# Minibinder substitutions against a heavy-metal-associated domain

The target was a heavy-metal-associated domain-containing protein from Streptomycetaceae.

Target sequence: MSWLRRRKAPTADREAADPGAVVLRIQGMHCSSCVRLIDAELEELPGVRSARTSRRDARAVVQLDQRGAVHADDLVATVERAGYRAVPIN

Starting binder: QYDPLRIPRSGVAKFPELAAIAERLKGRPLTEEEVREMFAEFEELARELRKRGLKATAELDEKHGILAITAENPDGTDRAALIMRRPQ

Co-folded model of the target and the binder:
Amino acid sequence: MSWLRRRKAPTADREAADPGAVVLRIQGMHCSSCVRLIDAELEELPGVRSARTSRRDARAVVQLDQRGAVHADDLVATVERAGYRAVPIN
Amino acid sequence: QYDPLRIPRSGVAKFPELAAIAERLKGRPLTEEEVREMFAEFEELARELRKRGLKATAELDEKHGILAITAENPDGTDRAALIMRRPQ
């Protein structure tokens, strides 16, 4: 299905969610390294294809391998274990 | 003391140099001094990867206890990171 895959944008401030993506609002990001940590922790979860966190937007866009592959509660718990607060948007 | 390295599930296998480091550090916690030594190694690797046209950075944030190297194809098709952190 590579012809359906969108080319990843170099900027994070305009990332549109695919239909199965989960968007989290994140609080407590006070450094640039927070973004890398949050992305890495989310991407370790089975079923997460990619995570792109924006400190400017206070959001993480989490792409899943398929719709519902990971419950939003598990994504939130992952971010909270990393030391930040998260809630799903939508 | 930084926690043992955890390997992200995807991407590391596509960057052999990161995979080799990940295997060497798997399950091994690092002292603060070892972290600084590893950061120097990450900086040199990131420089080598950039010479090959990759996007690569090394980061040590001692205030927040984060050691990282990232690598990404210039077209953004693959990305990998190795990250270690100090427990809070």

Every structure and outcome here came from a model's prediction, not from an experiment.

## The binder's strands and loops

Trial 1 changed R to A at position 79 and R to V at position 85, both on strand 4, and Q to K at position 88, at the binder's tail. The variant was one to drop, predicted to bind worse than the start. Neither design could be placed reliably on the target, so contacts did not explain the loss, and no single substitution could be blamed.

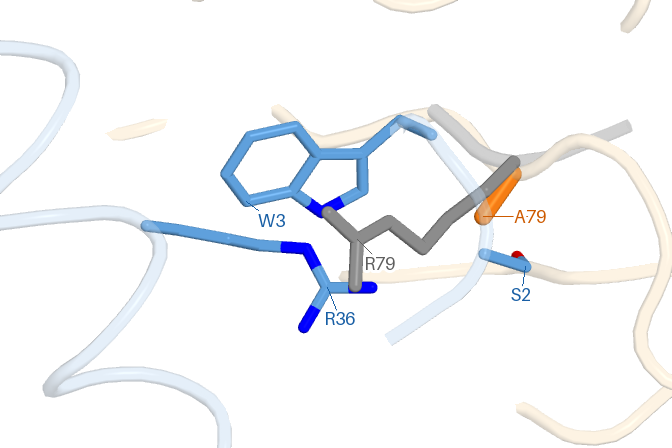
R to A at position 79 near target S2, W3 and R36, with the old binder laid onto the new pose (old side chain gray, new one orange, target residues blue). In every panel, a dashed line is a polar contact in that particular model; the description keeps to bonds found in a majority of the models.

Trial 2 changed I to V at position 7, on strand 1. Between the start and this variant, neither was the better predicted binder. Valine kept the branched shape with one carbon fewer, and made no consistent contact with the target.

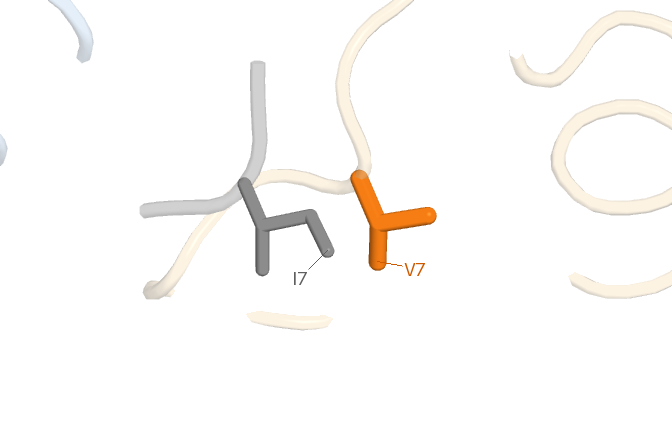
I to V at position 7, with no target residue close enough to draw.

Trial 3 changed H to F at position 64, in a loop. The prediction was that, if tested, it should come out level with the start. The ring became more hydrophobic, but the binding mode remained unresolved.

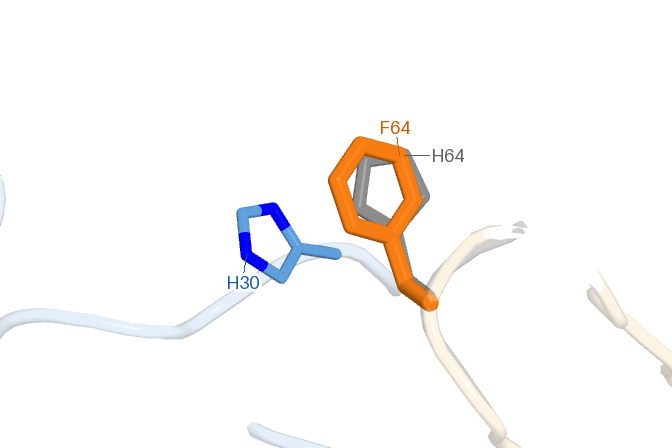
H to F at position 64 near target H30, with the old binder laid onto the new pose.

Trial 4 changed T to D at position 70, on strand 3. Per the model, this probably left recognition of the target unchanged. With both placements uncertain, the new negative charge could not be assigned a partner.

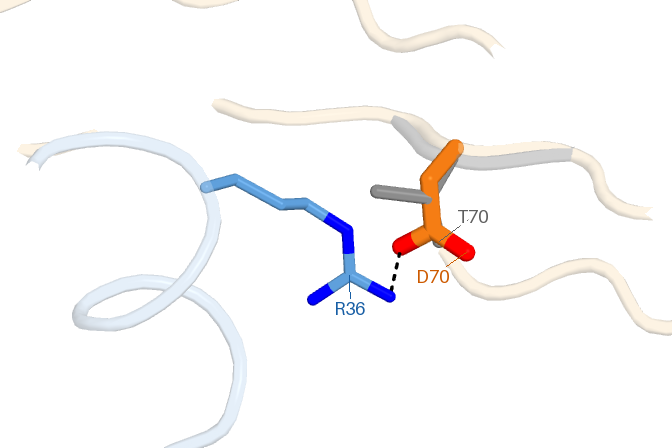
T to D at position 70 near target R36, with the old binder laid onto the new pose.

## Strand 4 and its neighbours

Trial 5 changed R to M at position 85. Predicted affinity diminished versus the start. Methionine kept a long, flexible side chain but lacked the charged, hydrogen-bonding tip. That suggested the tip mattered, although there were no dependable contacts to show why.

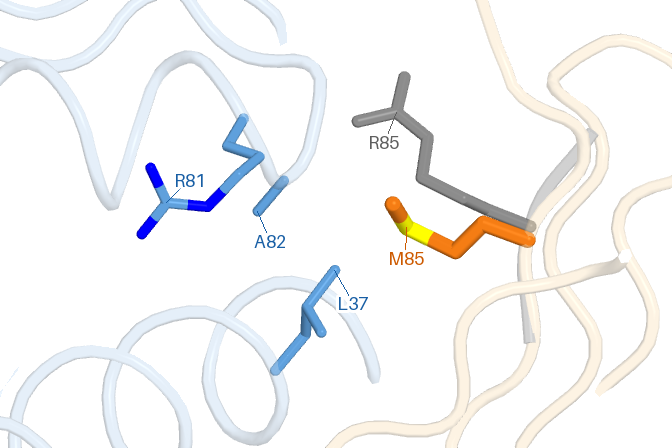
R to M at position 85 near target L37, R81 and A82, with the old binder laid onto the new pose.

Trial 6 changed D to W at position 75, in a loop. The variant brought no predicted gain and no loss. Trading a small acid for a large aromatic left the binder's placement unsettled.

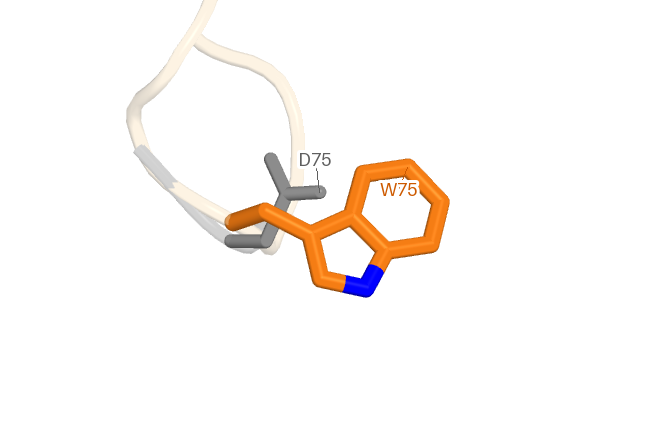
D to W at position 75, with the old binder laid onto the new pose and no target residue close enough to draw.

Trial 7 changed R to A at position 85. Of the two designs, the better predicted binder was the start. Contacts again offered no explanation, but both a long and a short nonpolar replacement had now fallen behind arginine.

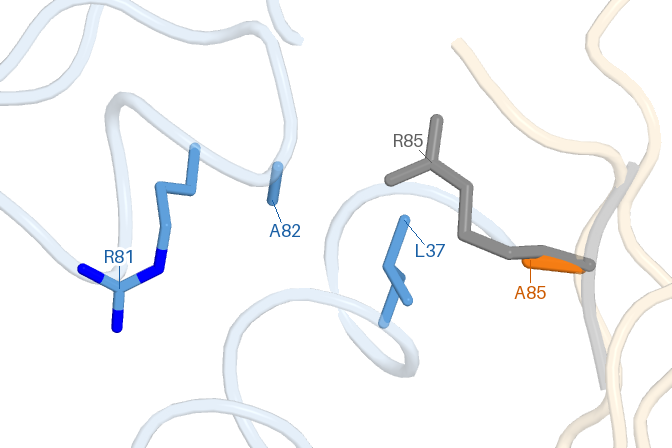
R to A at position 85 near target L37, R81 and A82.

Trial 8 changed I to L at position 21 in helix 2, T to L at position 70 on strand 3, and D to E at position 78 in a loop. The combination was expected to test level with the start, which remained the current lead. Two conservative swaps and a more hydrophobic strand produced no well-defined complex.

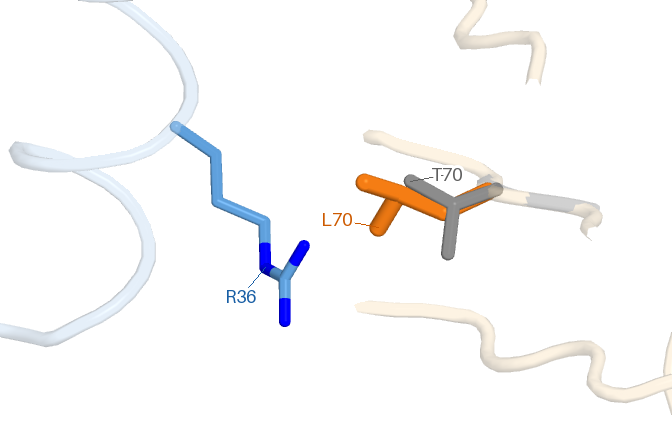
T to L at position 70 near target R36, with the old binder laid onto the new pose.

Trial 9 changed I to V at position 83, on strand 4. Per the model, this probably enhanced recognition greatly, and the variant became the current lead. The isoleucine design had lacked a reliable placement, whereas V83 nestled against R36, L37 and A40 on a target helix. Both residues are hydrophobic and beta-branched, which suits a strand, so the likely difference was size. Isoleucine's extra carbon may have kept the sheet from seating against the helix.

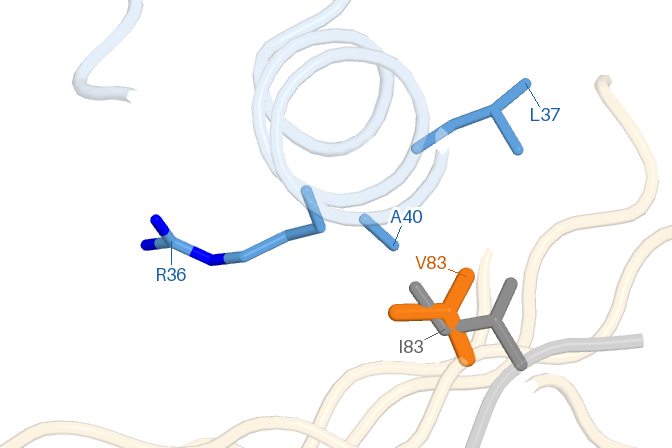
I to V at position 83 near target R36, L37 and A40.

Trial 10 changed R to M at position 85, this time with V83 present. Predicted affinity fell sharply versus the current lead. R85 had lain against target L37 and hydrogen-bonded to the backbone of target A82, and without it the binder lost its defined placement. Methionine could plausibly cover a leucine but cannot donate a side-chain hydrogen bond. Neither can alanine or valine, which fitted the earlier losses involving this position.

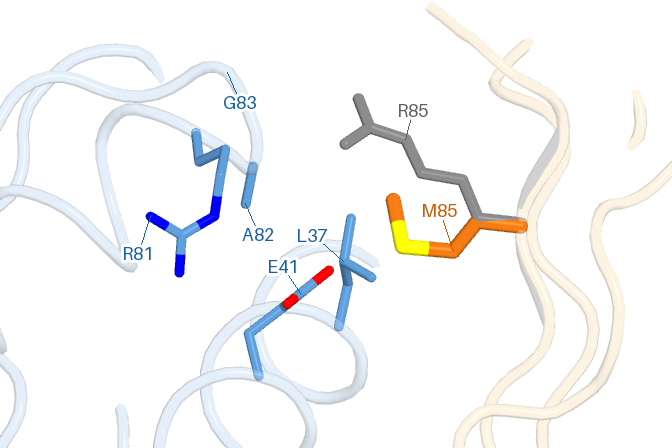
R to M at position 85 near target L37, E41 and A82, with the variant laid onto the earlier pose.

Trial 11 changed T to S at position 57, on strand 2. The variant offered neither gain nor loss in predicted binding and was not kept. Both side chains only grazed target R36, so threonine's methyl group apparently contributed little. Elsewhere, binder R9 lost its contact with target P46, while binder R79 no longer sat close to the like charge of target R36. Those changes may have offset each other.

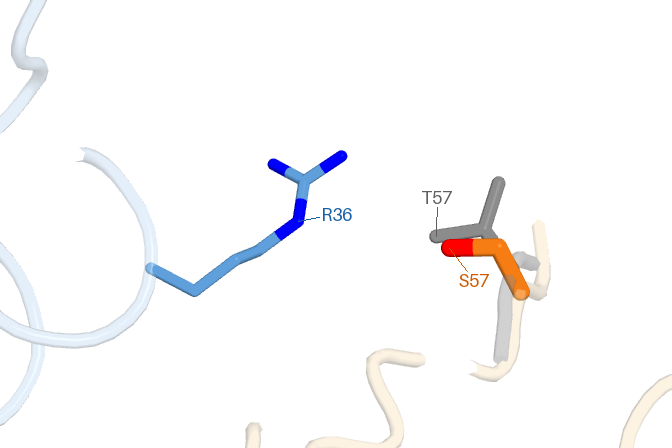
T to S at position 57 near target R36.

Trial 12 changed V to D at position 83. Of the two, the current lead was by far the better predicted binder. Valine's fit against target R36, L37 and A40 gave way to an unresolved complex. An acid beside an arginine can look attractive, but burying a carboxylate against leucine and alanine probably cost too much in lost hydration. Together with the isoleucine result, this suggested a site selective for both size and polarity.

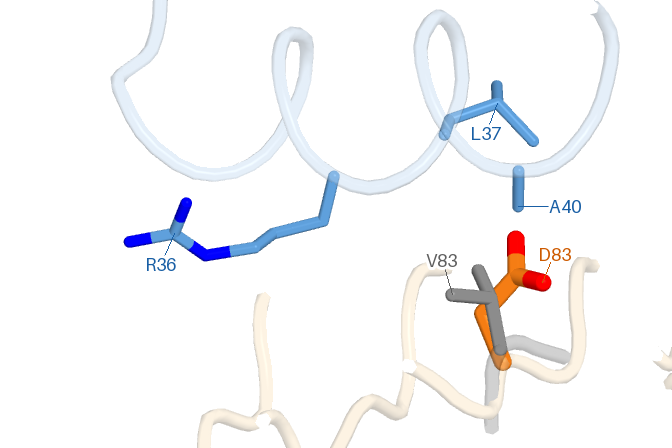
V to D at position 83 near target R36, L37 and A40, with the variant laid onto the earlier pose.

## Around strands 1 and 2

Trial 13 changed R to Y at position 6, on strand 1. If tested, it was expected to finish far behind the current lead. R6 had formed salt bridges with target E41 and E44 and rested against the latter, while the tyrosine variant could not be docked convincingly. A neutral ring cannot balance those carboxylates, so this acidic patch probably needed a positive partner.

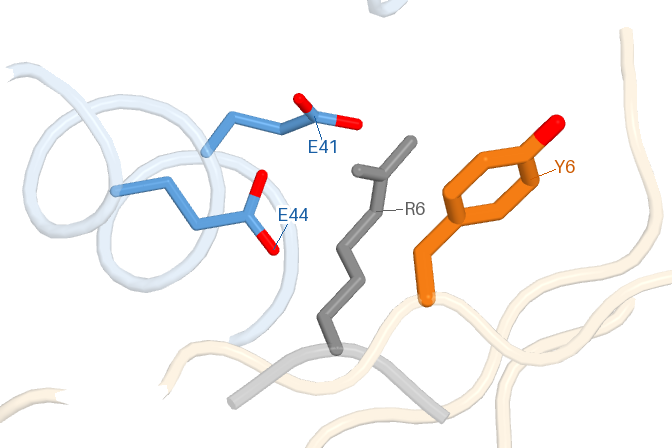
R to Y at position 6 near target E41 and E44, with the variant laid onto the earlier pose.

Trial 14 changed R to P at position 6, D to S at position 61 and R to L at position 85. According to the model, these probably impaired recognition severely. The original residues had held target E41 and E44, target S33, and target L37 and A82, respectively, and no clear binding mode survived their replacement. Proline also removes a backbone hydrogen-bond donor and often disrupts strands, but the damage could not be apportioned among the substitutions.

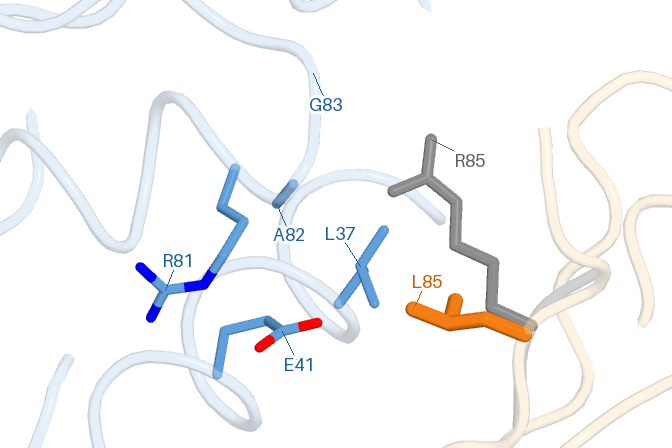
R to L at position 85 near target L37, E41 and A82, with the variant laid onto the earlier pose.

Trial 15 changed D to W at position 61, on strand 2. Computed affinity was greatly diminished versus the current lead. D61 had hydrogen-bonded to target S33, and with tryptophan the placement became uncertain. A compact carboxylate suits a serine partner, so the cause could have been the lost bond, crowding by the indole ring, or both.

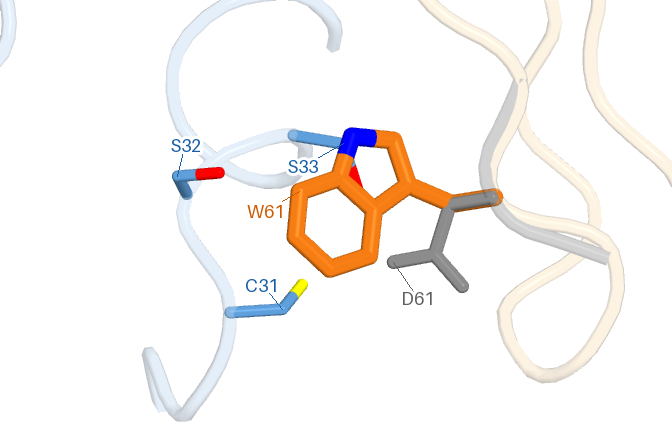
D to W at position 61 near target C31, S32 and S33, with the variant laid onto the earlier pose.

Trial 16 changed P to D at position 8, on strand 1. This variant was dropped, with far worse predicted binding. P8 had made no lasting target contact, and the variant had no trustworthy placement, so contacts did not explain the result. One possibility was repulsion between the new acid and nearby target E43.

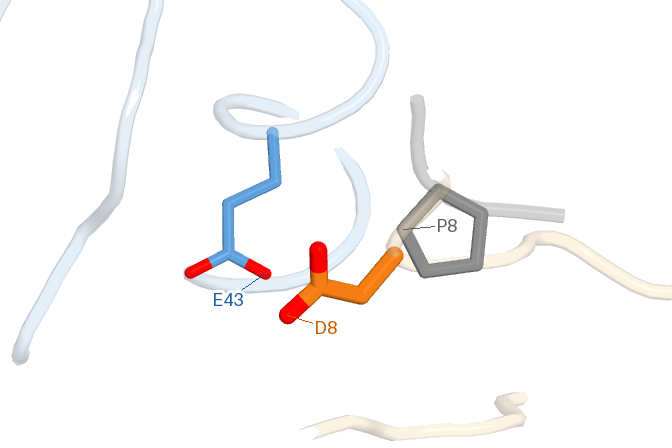
P to D at position 8 near target E43, with the variant laid onto the earlier pose.

## The face opposite target R36 to E44

Trial 17 changed A to I at position 81, on strand 4. Of the two designs, the variant was the far better predicted binder, and it became the current lead, carrying I81 alongside V83. Alanine had not consistently reached the target, whereas isoleucine pressed against target A40. Alternate residues on a strand point the same way, so I81 probably extended the hydrophobic patch at V83 by filling a gap above that small target residue.

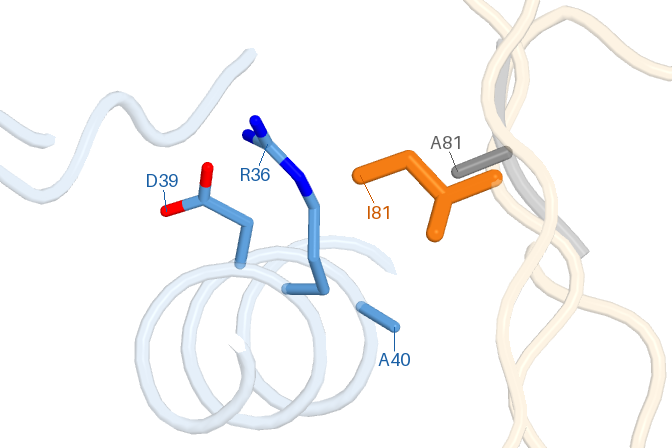
A to I at position 81 near target R36, D39 and A40.

Trial 18 changed P to N at position 8, S to R at position 10 in helix 1, and T to W at position 57. The variant was expected to test ahead of the current lead, and all three substitutions were kept. P8 had only brushed target E44, while N8 hydrogen-bonded to target E43. Unlike the aspartate tried earlier, asparagine is neutral and can donate a hydrogen bond to an acid. S10 had skimmed target E43, whereas the longer R10 formed a salt bridge with target D65. T57 had no persistent contact in the preceding design, but W57 lay against target R36, a pairing that suits a broad aromatic ring.

The surroundings shifted too. Binder R9 gained a backbone hydrogen bond to target E44, binder E59 gained a hydrogen bond to target S33, and binder I81 reached target R36. Binder R6 lost its packing and salt bridge with target E44, and binder R9 left target P46. The gain belonged to the set, since none of the three substitutions was tried alone.

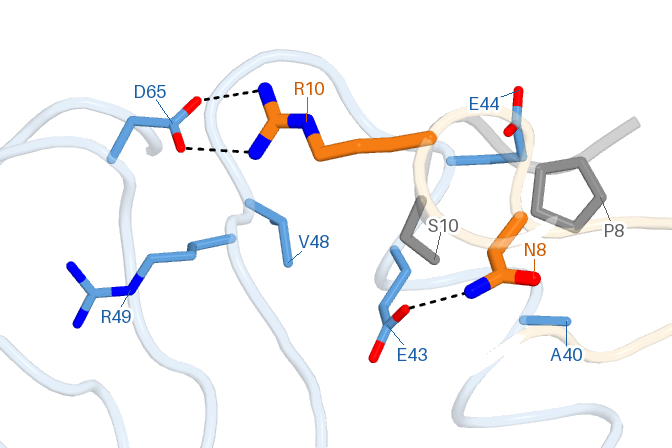
S to R at position 10 and P to N at position 8 near target E43, E44 and D65.

## The whole interface

The best design overall came from trial 18 and was predicted to bind far better than the start. It carried N8, R10, W57, I81 and V83.

Final binder: QYDPLRINRRGVAKFPELAAIAERLKGRPLTEEEVREMFAEFEELARELRKRGLKAWAELDEKHGILAITAENPDGTDRAILVMRRPQ

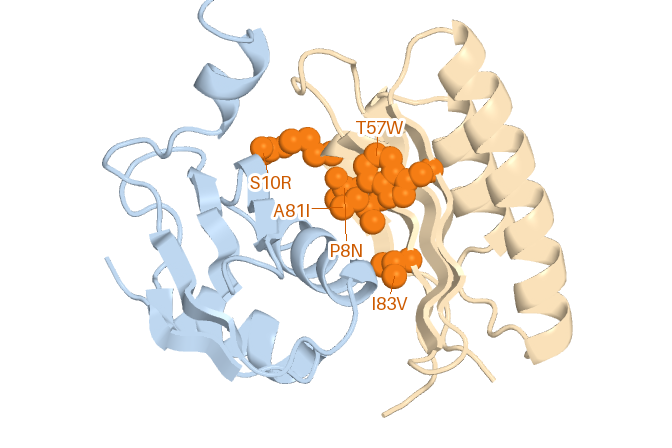
The final complex, with the target pale blue, the binder pale orange and side chains that differ from the start as orange spheres.

The predictions favored a closely fitted hydrophobic patch on binder strand 4, against the target helix bearing R36, L37 and A40. Valine at position 83 and isoleucine at position 81 gave the largest gains, one by shrinking a side chain and the other by enlarging one. Around them, the model preferred arginine at position 85, for target L37 and the A82 backbone, and arginine at position 6, for target E41.

As a group, it also favored a neutral hydrogen-bond donor at position 8, a long positive side chain at position 10 and an aromatic at position 57. The final complex included salt bridges from binder E59 to target R36, binder E72 to target R52, and binder R79 to target D39 and E43, although no trial isolated their value.

The predictions argued against extra bulk or an acid at position 83, nonpolar replacements for R85, loss of the charge at position 6, an acid at position 8, and a large ring in place of D61.